Designing a minibinder for an Exiguobacterium monooxygenase

A protein surface that mixes nonpolar, polar and charged groups poses a chemical problem. Covering its nonpolar parts is generally favorable, but any polar group that loses its water along the way needs a new partner. The site considered here, on the antibiotic biosynthesis monooxygenase from Exiguobacterium, spreads such a mixture across helices and strands. Every structure below is a computed model of target and binder together, and every outcome is a prediction drawn from those models.

Target sequence: MFYGLWTKFTTQPGEGHRLVEVLLEAATSLQDVSDCEQYIVSTTEEADTVMVREIWTDQAAHAASLQLPATRQLIEQARPILLKVERLLEDQPHGGKGLA

Starting binder, 89 residues: MKYKGKEFDSIKEVIKYIKEQGIEDPFYFAFELQFVFMDLVAENPDITDEEVEEIIEEDVEEVEEWFPDGFPTKNLIRQVKAYLAYLRR

Backbone model:
Amino acid sequence: MFYGLWTKFTTQPGEGHRLVEVLLEAATSLQDVSDCEQYIVSTTEEADTVMVREIWTDQAAHAASLQLPATRQLIEQARPILLKVERLLEDQPHGGKGLA
Amino acid sequence: MKYKGKEFDSIKEVIKYIKEQGIEDPFYFAFELQFVFMDLVAENPDITDEEVEEIIEEDVEEVEEWFPDGFPTKNLIRQVKAYLAYLRR
């Protein structure tokens, strides 16, 4: 069963674009991580807000990804500009276009 | 144990350090603690799910008081147990 999550990041004023850059580098570092099915970075109409949609083969794989050196390095880059981290939803993807 | 490249004698000392860094959001605070507890279980591979739950509940008791609107203790425990399950593969 796939493991999905939706995370909302709130940044310091004017720093949303910087967080998008950091998170896209994280997405690039995950291209060789087969357990990661999706890692999509989005902005919204709300200022200084960045959303990430993730889908993993299971929750254990997602937890392990947080210990990847590239992931931890990018988290260090994000810390100075983050104000909030909200896990909005955990779900169980059953498949779909782009997700066998 | 390490956090942000510094050595600490205990998780309680790390919790004090995180508090001093000015993190006011309970989910963000719990996210930082997740890394600490994940490192703990990685260093203690024979730890059980029950021990993880007990250790986290005890260590965050004071943190829960700092966040009267709620601290996500159950979510933190679930995430650390998921990592422990990965280590057992």
């Amino acid at each position: 069963m796939f493991y999905g999550l939706w995370t909302k990041f709130t940044t310091q004023p004017g720093e949303g674009h910087r967080l998008v850059e950091v998170l896209l580098e994280a997405a690039t570092s995950l291209q060789d991580v087969s357990d990661c099915e999706q890692y999509i970075v989005s902005t919204t109409e709300e200022a200084d807000t960045v959303m990430v949609r993730e889908i993993w083969t299971d929750q254990a794989a997602h937890a392990a990804s947080l210990q990847l050196p590239a992931t931890r390095q990018l988290i260090e880059q994000a810390r100075p500009i983050l104000l909030k981290v909200e896990r909005l939803l955990e779900d169980q993807p059953h498949g779909g276009k782009g997700l066998a | 144990m390490k956090y942000k490249g510094k050595e600490f004698d205990s998780i309680k000392e790390v919790i004090k350090y995180i508090k001093e860094q000015g993190i006011e959001d309970p989910f963000y605070f719990a996210f930082e603690l997740q890394f600490v507890f994940m490192d703990l279980v990685a260093e203690n591979p024979d730890i059980t799910d029950e021990e993880v739950e007990e250790i986290i509940e005890e260590d965050v008791e004071e943190v829960e008081e700092w966040f009267p609107d709620g601290f996500p203790t159950k979510n933190l425990i679930r995430q650390v147990k998921a990592y422990l399950a990965y280590l057992r593969r």

Each step makes one or more swaps in the best design so far and is compared with it. Swaps are always in the binder, and they carry forward only when the variant scores above that design.

Step 1. What happens on changing phenylalanine 35 to tyrosine, arginine 78 to methionine, glutamine 79 to alanine and tyrosine 86 to threonine? Result: The variant scores far below the starting design. Beforehand, Phe35 in binder helix 2 rests against target Leu66, Arg72 and Ile75. In binder helix 4, Arg78 pairs with target Glu90, Gln79 skims the surface, and Tyr86 covers target Ala60 and Ala64. The variant cannot be placed reliably, and no single swap can be blamed.

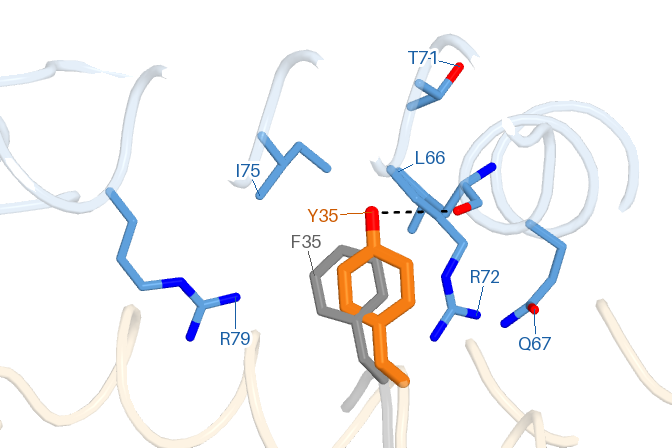
Phenylalanine 35 to tyrosine, with the old side chain gray, the new one orange, and target residues including Leu66, Arg72 and Ile75 blue. Only one of the repeated predictions is pictured each time, with dashes for its possible hydrogen bonds; the description keeps to bonds found in a majority of the models.

Step 2. How does glutamate 64 to glycine, in helix 3, fare? Result: The score is about unchanged. Neither residue makes lasting contact with the target, which probably explains the indifference.

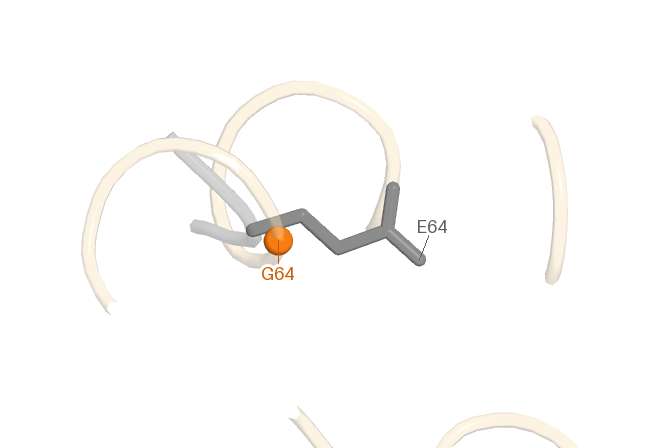
Glutamate 64 to glycine, with no target residue near enough to draw.

Step 3. What follows from tyrosine 3 to isoleucine, tyrosine 28 to glutamate, tyrosine 83 to arginine and tyrosine 86 to glutamate? Result: This combination is far inferior by the score. Binder Tyr3 is peripheral, but the other tyrosines cover largely nonpolar spots, including target Leu82, Val85, Ala60 and Ala64. Charges may suit those spots poorly, though there is no dependable model of the new complex to check.

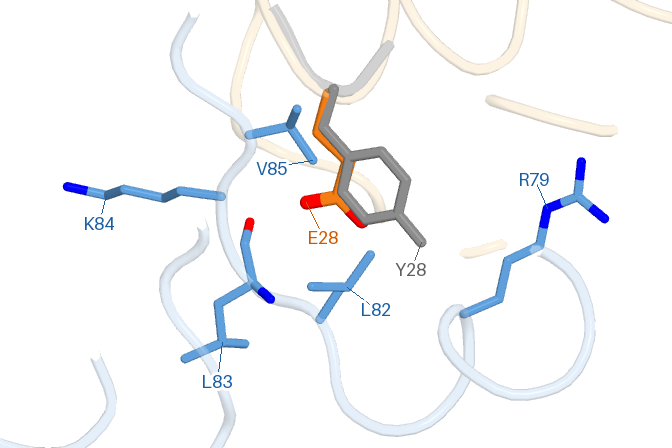
Tyrosine 28 to glutamate, laid onto the earlier pose beside target Arg79, Leu82 and Val85.

Step 4. What does tyrosine 83 to serine do in helix 4? Result: It scores below the best design so far. The tyrosine lies across target Ala63, Ala64 and Gln67, whereas serine only grazes Ala63 and Gln67. Binder Asp39 also loses its hydrogen bond to target Gln67. Serine seems too short to cover this patch.

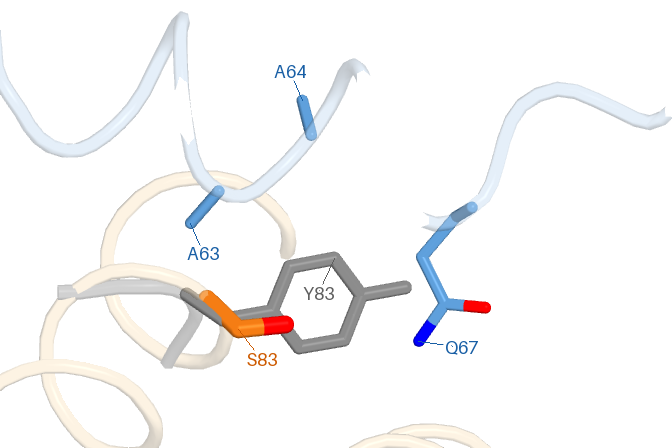
Tyrosine 83 to serine, facing target Ala63, Ala64 and Gln67.

Step 5. What about tyrosine 3 to proline, tyrosine 28 to asparagine, arginine 78 to glutamine and glutamine 79 to valine? Result: Together they score far below the best design so far. The swaps remove the ring that meets target Leu82 and Val85 and the charge that pairs with target Glu90, and proline may disturb the binder's first strand. No trustworthy pose emerges, so the cause remains open.

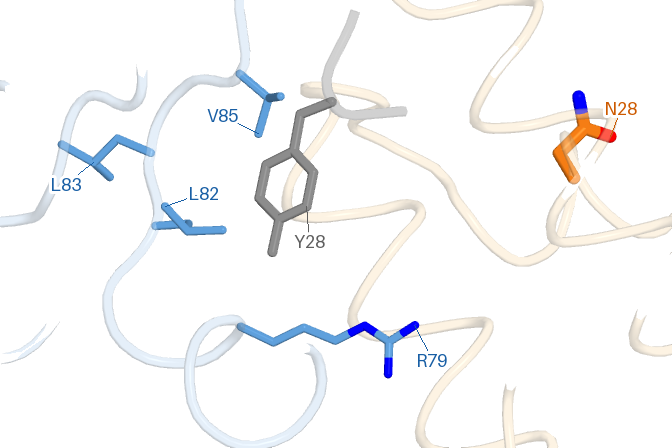
Tyrosine 28 to asparagine, laid onto the earlier pose near target Arg79, Leu82 and Val85.

Step 6. How does phenylalanine 35 to aspartate compare? Result: It scores about level. The ring's contacts with target Leu66, Arg72 and Ile75 give way to a hydrogen bond with Gln67 and a salt bridge with Arg72. Among other shifts, binder Lys4 gains a salt bridge to target Glu76. Polar gains appear to offset the lost packing, and phenylalanine stays.

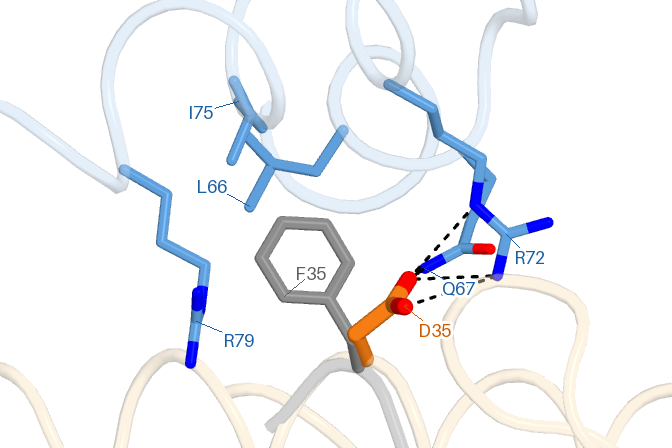
Phenylalanine 35 to aspartate, among target Leu66, Gln67, Arg72 and Ile75.

Step 7. What is the effect of tyrosine 83 to isoleucine? Result: The variant is inferior by the score. Isoleucine still reaches target Ala63, Ala64 and Gln67, but binder Met38 and Asp39 lose their interactions with that glutamine. A branched side chain may fit here less well than a flat ring, even with the same partners.

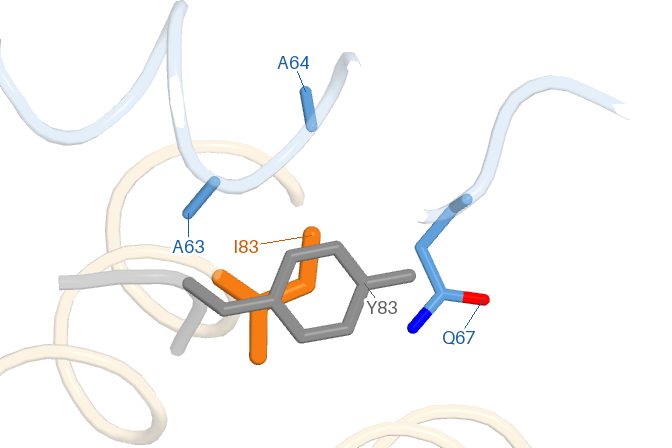
Tyrosine 83 to isoleucine, beside target Ala63, Ala64 and Gln67.

Step 8. What comes of lysine 4 to tyrosine, arginine 78 to leucine, alanine 82 to leucine and tyrosine 86 to phenylalanine? Result: The set scores below the best design so far. The binder's new Tyr4, Leu82 and Phe86 add contacts with target Glu76, Ala60 and Ala61, respectively. However, target Glu90 loses both its salt bridge to binder position 78 and its hydrogen bond to binder Asn75. Those losses may outweigh the added packing, although no swap is isolated.

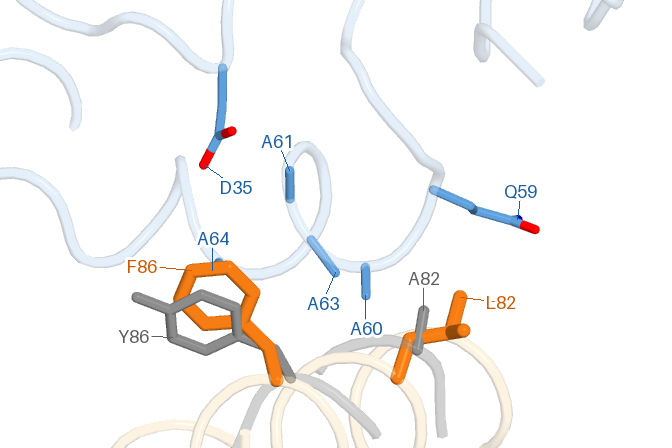
Tyrosine 86 to phenylalanine and alanine 82 to leucine, near target Gln59, Ala60, Ala61 and Ala64.

Step 9. How does the design respond to methionine 38 to glutamine, in helix 2? Result: It scores above the starting design, and the swap is kept. Methionine simply leans on target Gln67, while glutamine hydrogen bonds to it and to the backbone of target Ala63. An amide can both donate and accept hydrogen bonds with much the same reach as methionine, which plausibly suits this polar spot.

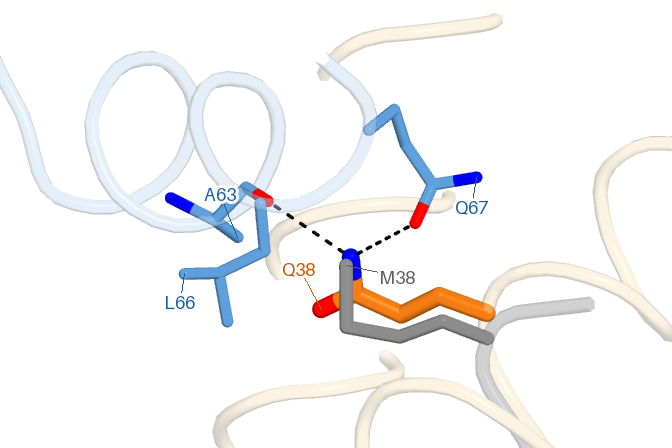
Methionine 38 to glutamine, with target Ala63, Leu66 and Gln67.

Step 10. What does tyrosine 28 to isoleucine do in helix 2? Result: The score hardly moves, so tyrosine stays. Isoleucine preserves contact with target Leu82 and Val85, suggesting that this nonpolar patch does not require an aromatic partner.

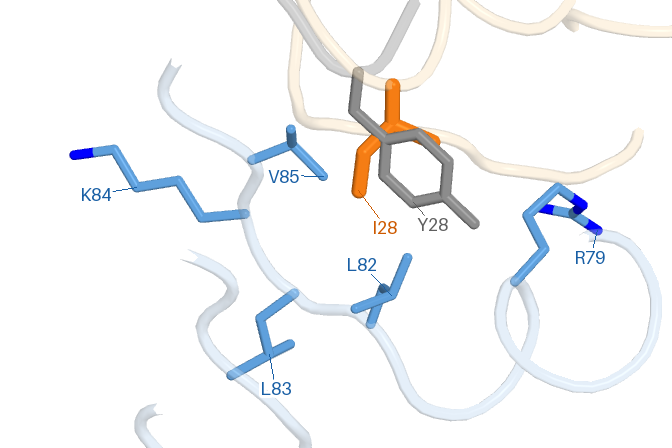
Tyrosine 28 to isoleucine, near target Leu82, Lys84 and Val85.

Step 11. And the neighboring swap, phenylalanine 27 to glutamate? Result: It is superior by the score and carries forward. Phenylalanine only brushes target Val85, whereas glutamate lies against target Glu86 and hydrogen bonds to the backbone of Arg87 on the same strand. The gain could come from that bond or from removing a poorly used hydrophobic ring.

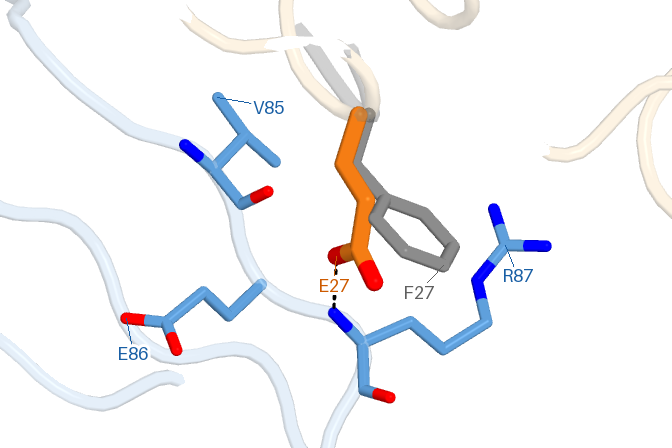
Phenylalanine 27 to glutamate, alongside target Val85, Glu86 and Arg87.

Step 12. Where does tyrosine 28 to phenylalanine leave the design? Result: It scores about the same and is not kept. The ring still meets target Leu82 and Val85 and adds contact with target Arg79, so the tyrosine hydroxyl appears dispensable.

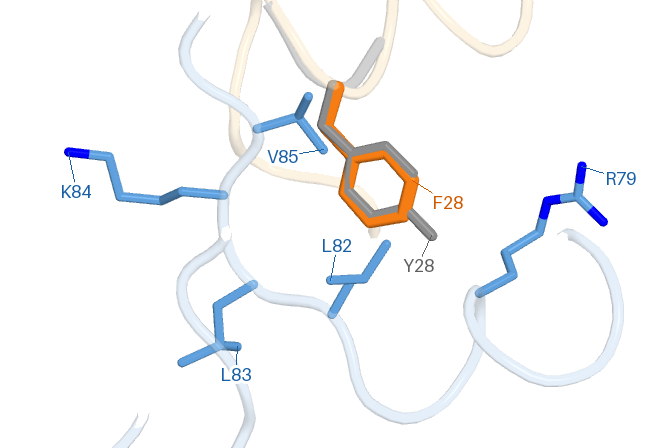
Tyrosine 28 to phenylalanine, with target Arg79, Leu82 and Val85.

Step 13. What happens with valine 14 to isoleucine, alanine 42 to aspartate, isoleucine 55 to lysine and asparagine 75 to aspartate? Result: The variant scores above the best design so far, and all four swaps are kept. Asp42, in binder helix 2, gains a hydrogen bond to target Gln67, while binder positions 14 and 55 remain off the interface. Binder position 75 trades a hydrogen bond with target Arg87 for a potentially repulsive place near target Glu90. Asp42 is a plausible contributor, but the credit belongs to the group.

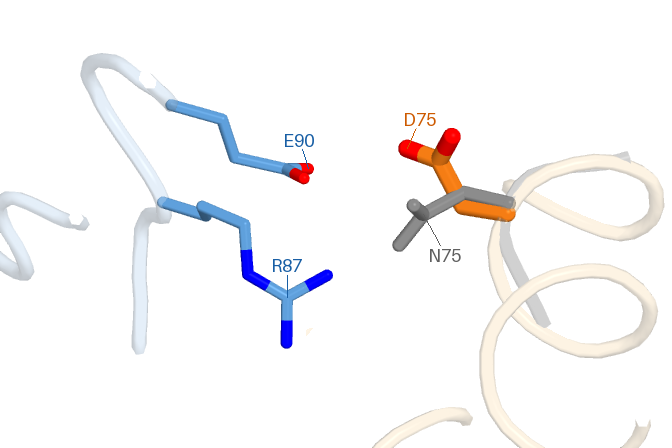
Asparagine 75 to aspartate, near target Arg87 and Glu90.

Step 14. How does glutamate 27 to serine fare? Result: The two are about even by the score, and glutamate stays. Serine loses the backbone hydrogen bond to target Arg87 and makes only glancing contact with that strand. This suggests that step 11 owes more to removing phenylalanine than to forming the bond.

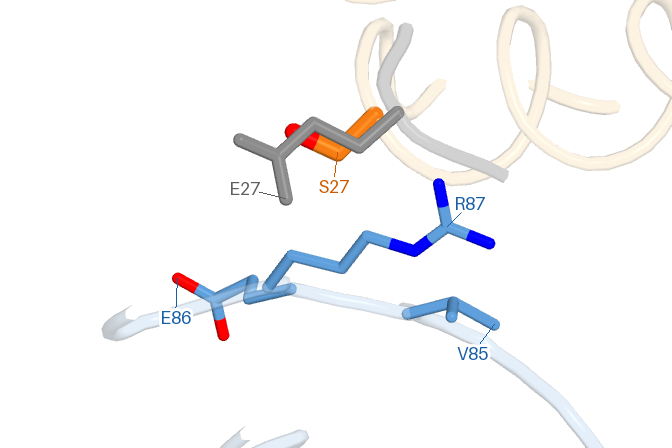
Glutamate 27 to serine, beside target Val85, Glu86 and Arg87.

Step 15. What follows from aspartate 39 to valine, in helix 2? Result: It scores below the best design so far. Aspartate hydrogen bonds to target Gln67 and forms a salt bridge with target Arg72. Valine can do neither and scarcely reaches the glutamine, which likely accounts for the drop.

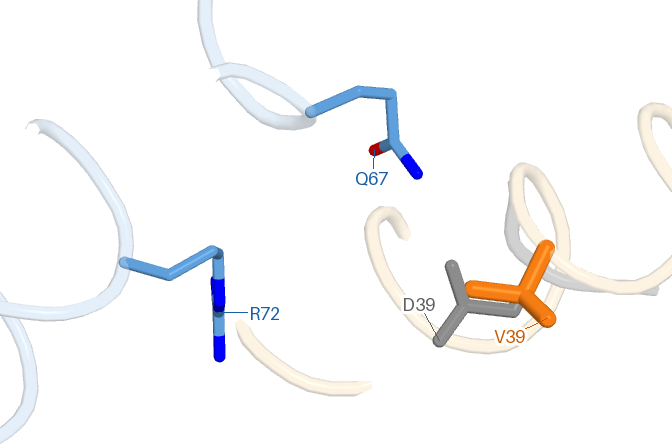
Aspartate 39 to valine, facing target Gln67 and Arg72.

Step 16. What about tyrosine 28 to tryptophan, phenylalanine 35 to glutamine, arginine 78 to histidine and glutamine 79 to aspartate? Result: The combination is far inferior by the score. The binder adopts a different pose, with its position 28 moving from target Leu82 and Val85 to Leu66, Thr71 and Ile75. Binder Gln35 lands on the target strand, Asp79 pairs with target Arg79, and His78 lacks the old bridge to target Glu90. So broad a rearrangement cannot be traced to one swap.

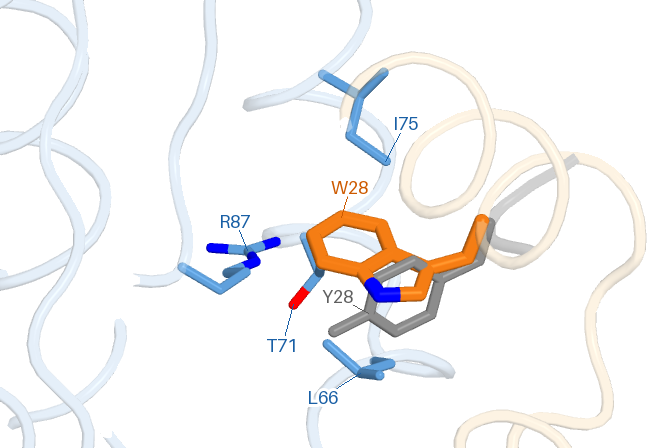
Tyrosine 28 to tryptophan, with the old binder laid onto the new pose near target Leu66, Thr71, Ile75 and Arg87.

Step 17. How does tyrosine 83 to isoleucine behave in the current design? Result: It scores far below the best design so far. Isoleucine holds on to target Ala63 and Ala64 but now loses Gln67, and binder Tyr86 loses target Ala61. Together with steps 4 and 7, this suggests that tyrosine's breadth and reach matter here.

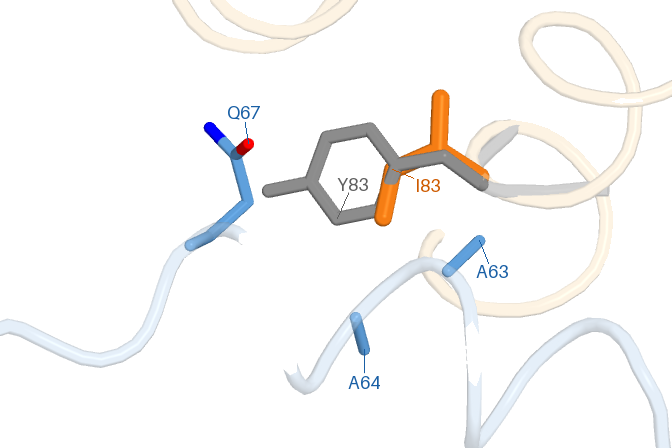
Tyrosine 83 to isoleucine, opposite target Ala63, Ala64 and Gln67.

Step 18. What is the effect of tyrosine 28 to lysine? Result: By the score, it is far inferior. Lysine retains contact with target Leu82 and Val85 and adds hydrogen bonds to the backbone of target Arg79 and Leu82, so the contacts alone do not explain the fall. Since isoleucine and phenylalanine are tolerated, one possible cause is the cost of partly burying a charge.

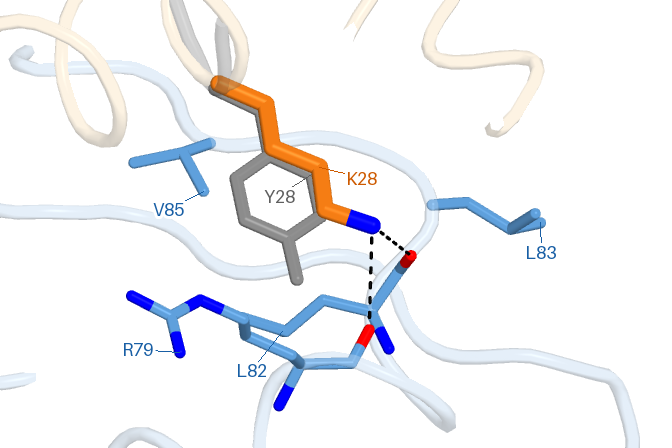
Tyrosine 28 to lysine, among target Arg79, Leu82, Leu83 and Val85.

Step 19. What comes of glutamine 38 to tyrosine? Result: The variant scores far below the best design so far. The ring presses against target Ala63, Leu66 and Gln67, but glutamine's hydrogen bonds disappear, and binder Phe31 and Gln34 lose contact with target Leu66. The extra bulk seems to displace neighbors while sacrificing a good polar match.

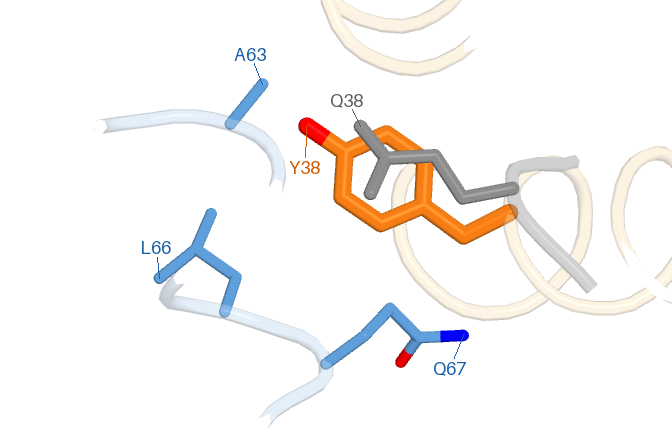
Glutamine 38 to tyrosine, against target Ala63, Leu66 and Gln67.

The best design overall comes from step 13. It scores far above the start, and its interface is predicted with confidence. It carries methionine 38 to glutamine, phenylalanine 27 to glutamate, valine 14 to isoleucine, alanine 42 to aspartate, isoleucine 55 to lysine and asparagine 75 to aspartate.

Final binder sequence: MKYKGKEFDSIKEIIKYIKEQGIEDPEYFAFELQFVFQDLVDENPDITDEEVEEKIEEDVEEVEEWFPDGFPTKDLIRQVKAYLAYLRR

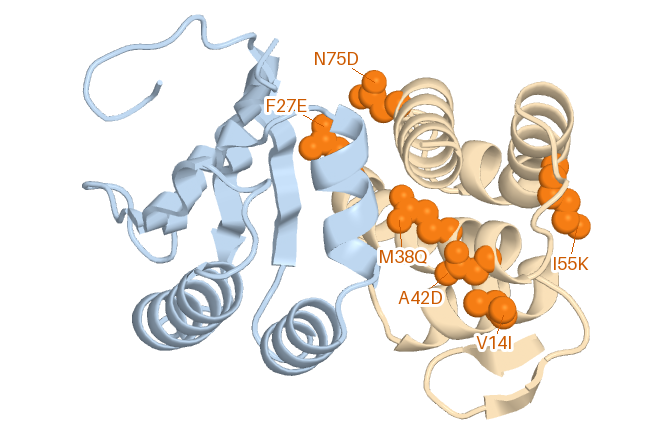
The whole final complex, with the target pale blue, the binder pale orange, and side chains that differ from the start as orange spheres.

For this target, the predictions favor a polar cluster flanked by nonpolar contacts. In binder helix 2, Gln38 offers an amide to target Gln67 and the Ala63 backbone, and Asp39 offers a carboxylate to target Gln67 and Arg72. Binder Asp42 joins them, although its separate value is untested. On the flanks, the models favor tyrosine at binder position 83, over target Ala63 and Ala64, and an uncharged, hydrophobic side chain at position 28, against target Leu82 and Val85.

Binder position 27 does well with polar glutamate or serine, and position 35 accepts either phenylalanine's packing or aspartate's salt bridge. Binder Tyr86 over the target's alanines and binder Arg78 beside target Glu90 look worth keeping, though the evidence comes only from combined swaps. The predictions argue against lysine at binder position 28, a bulky ring at 38, valine in place of the acid at 39, and smaller substitutes for the tyrosine at 83.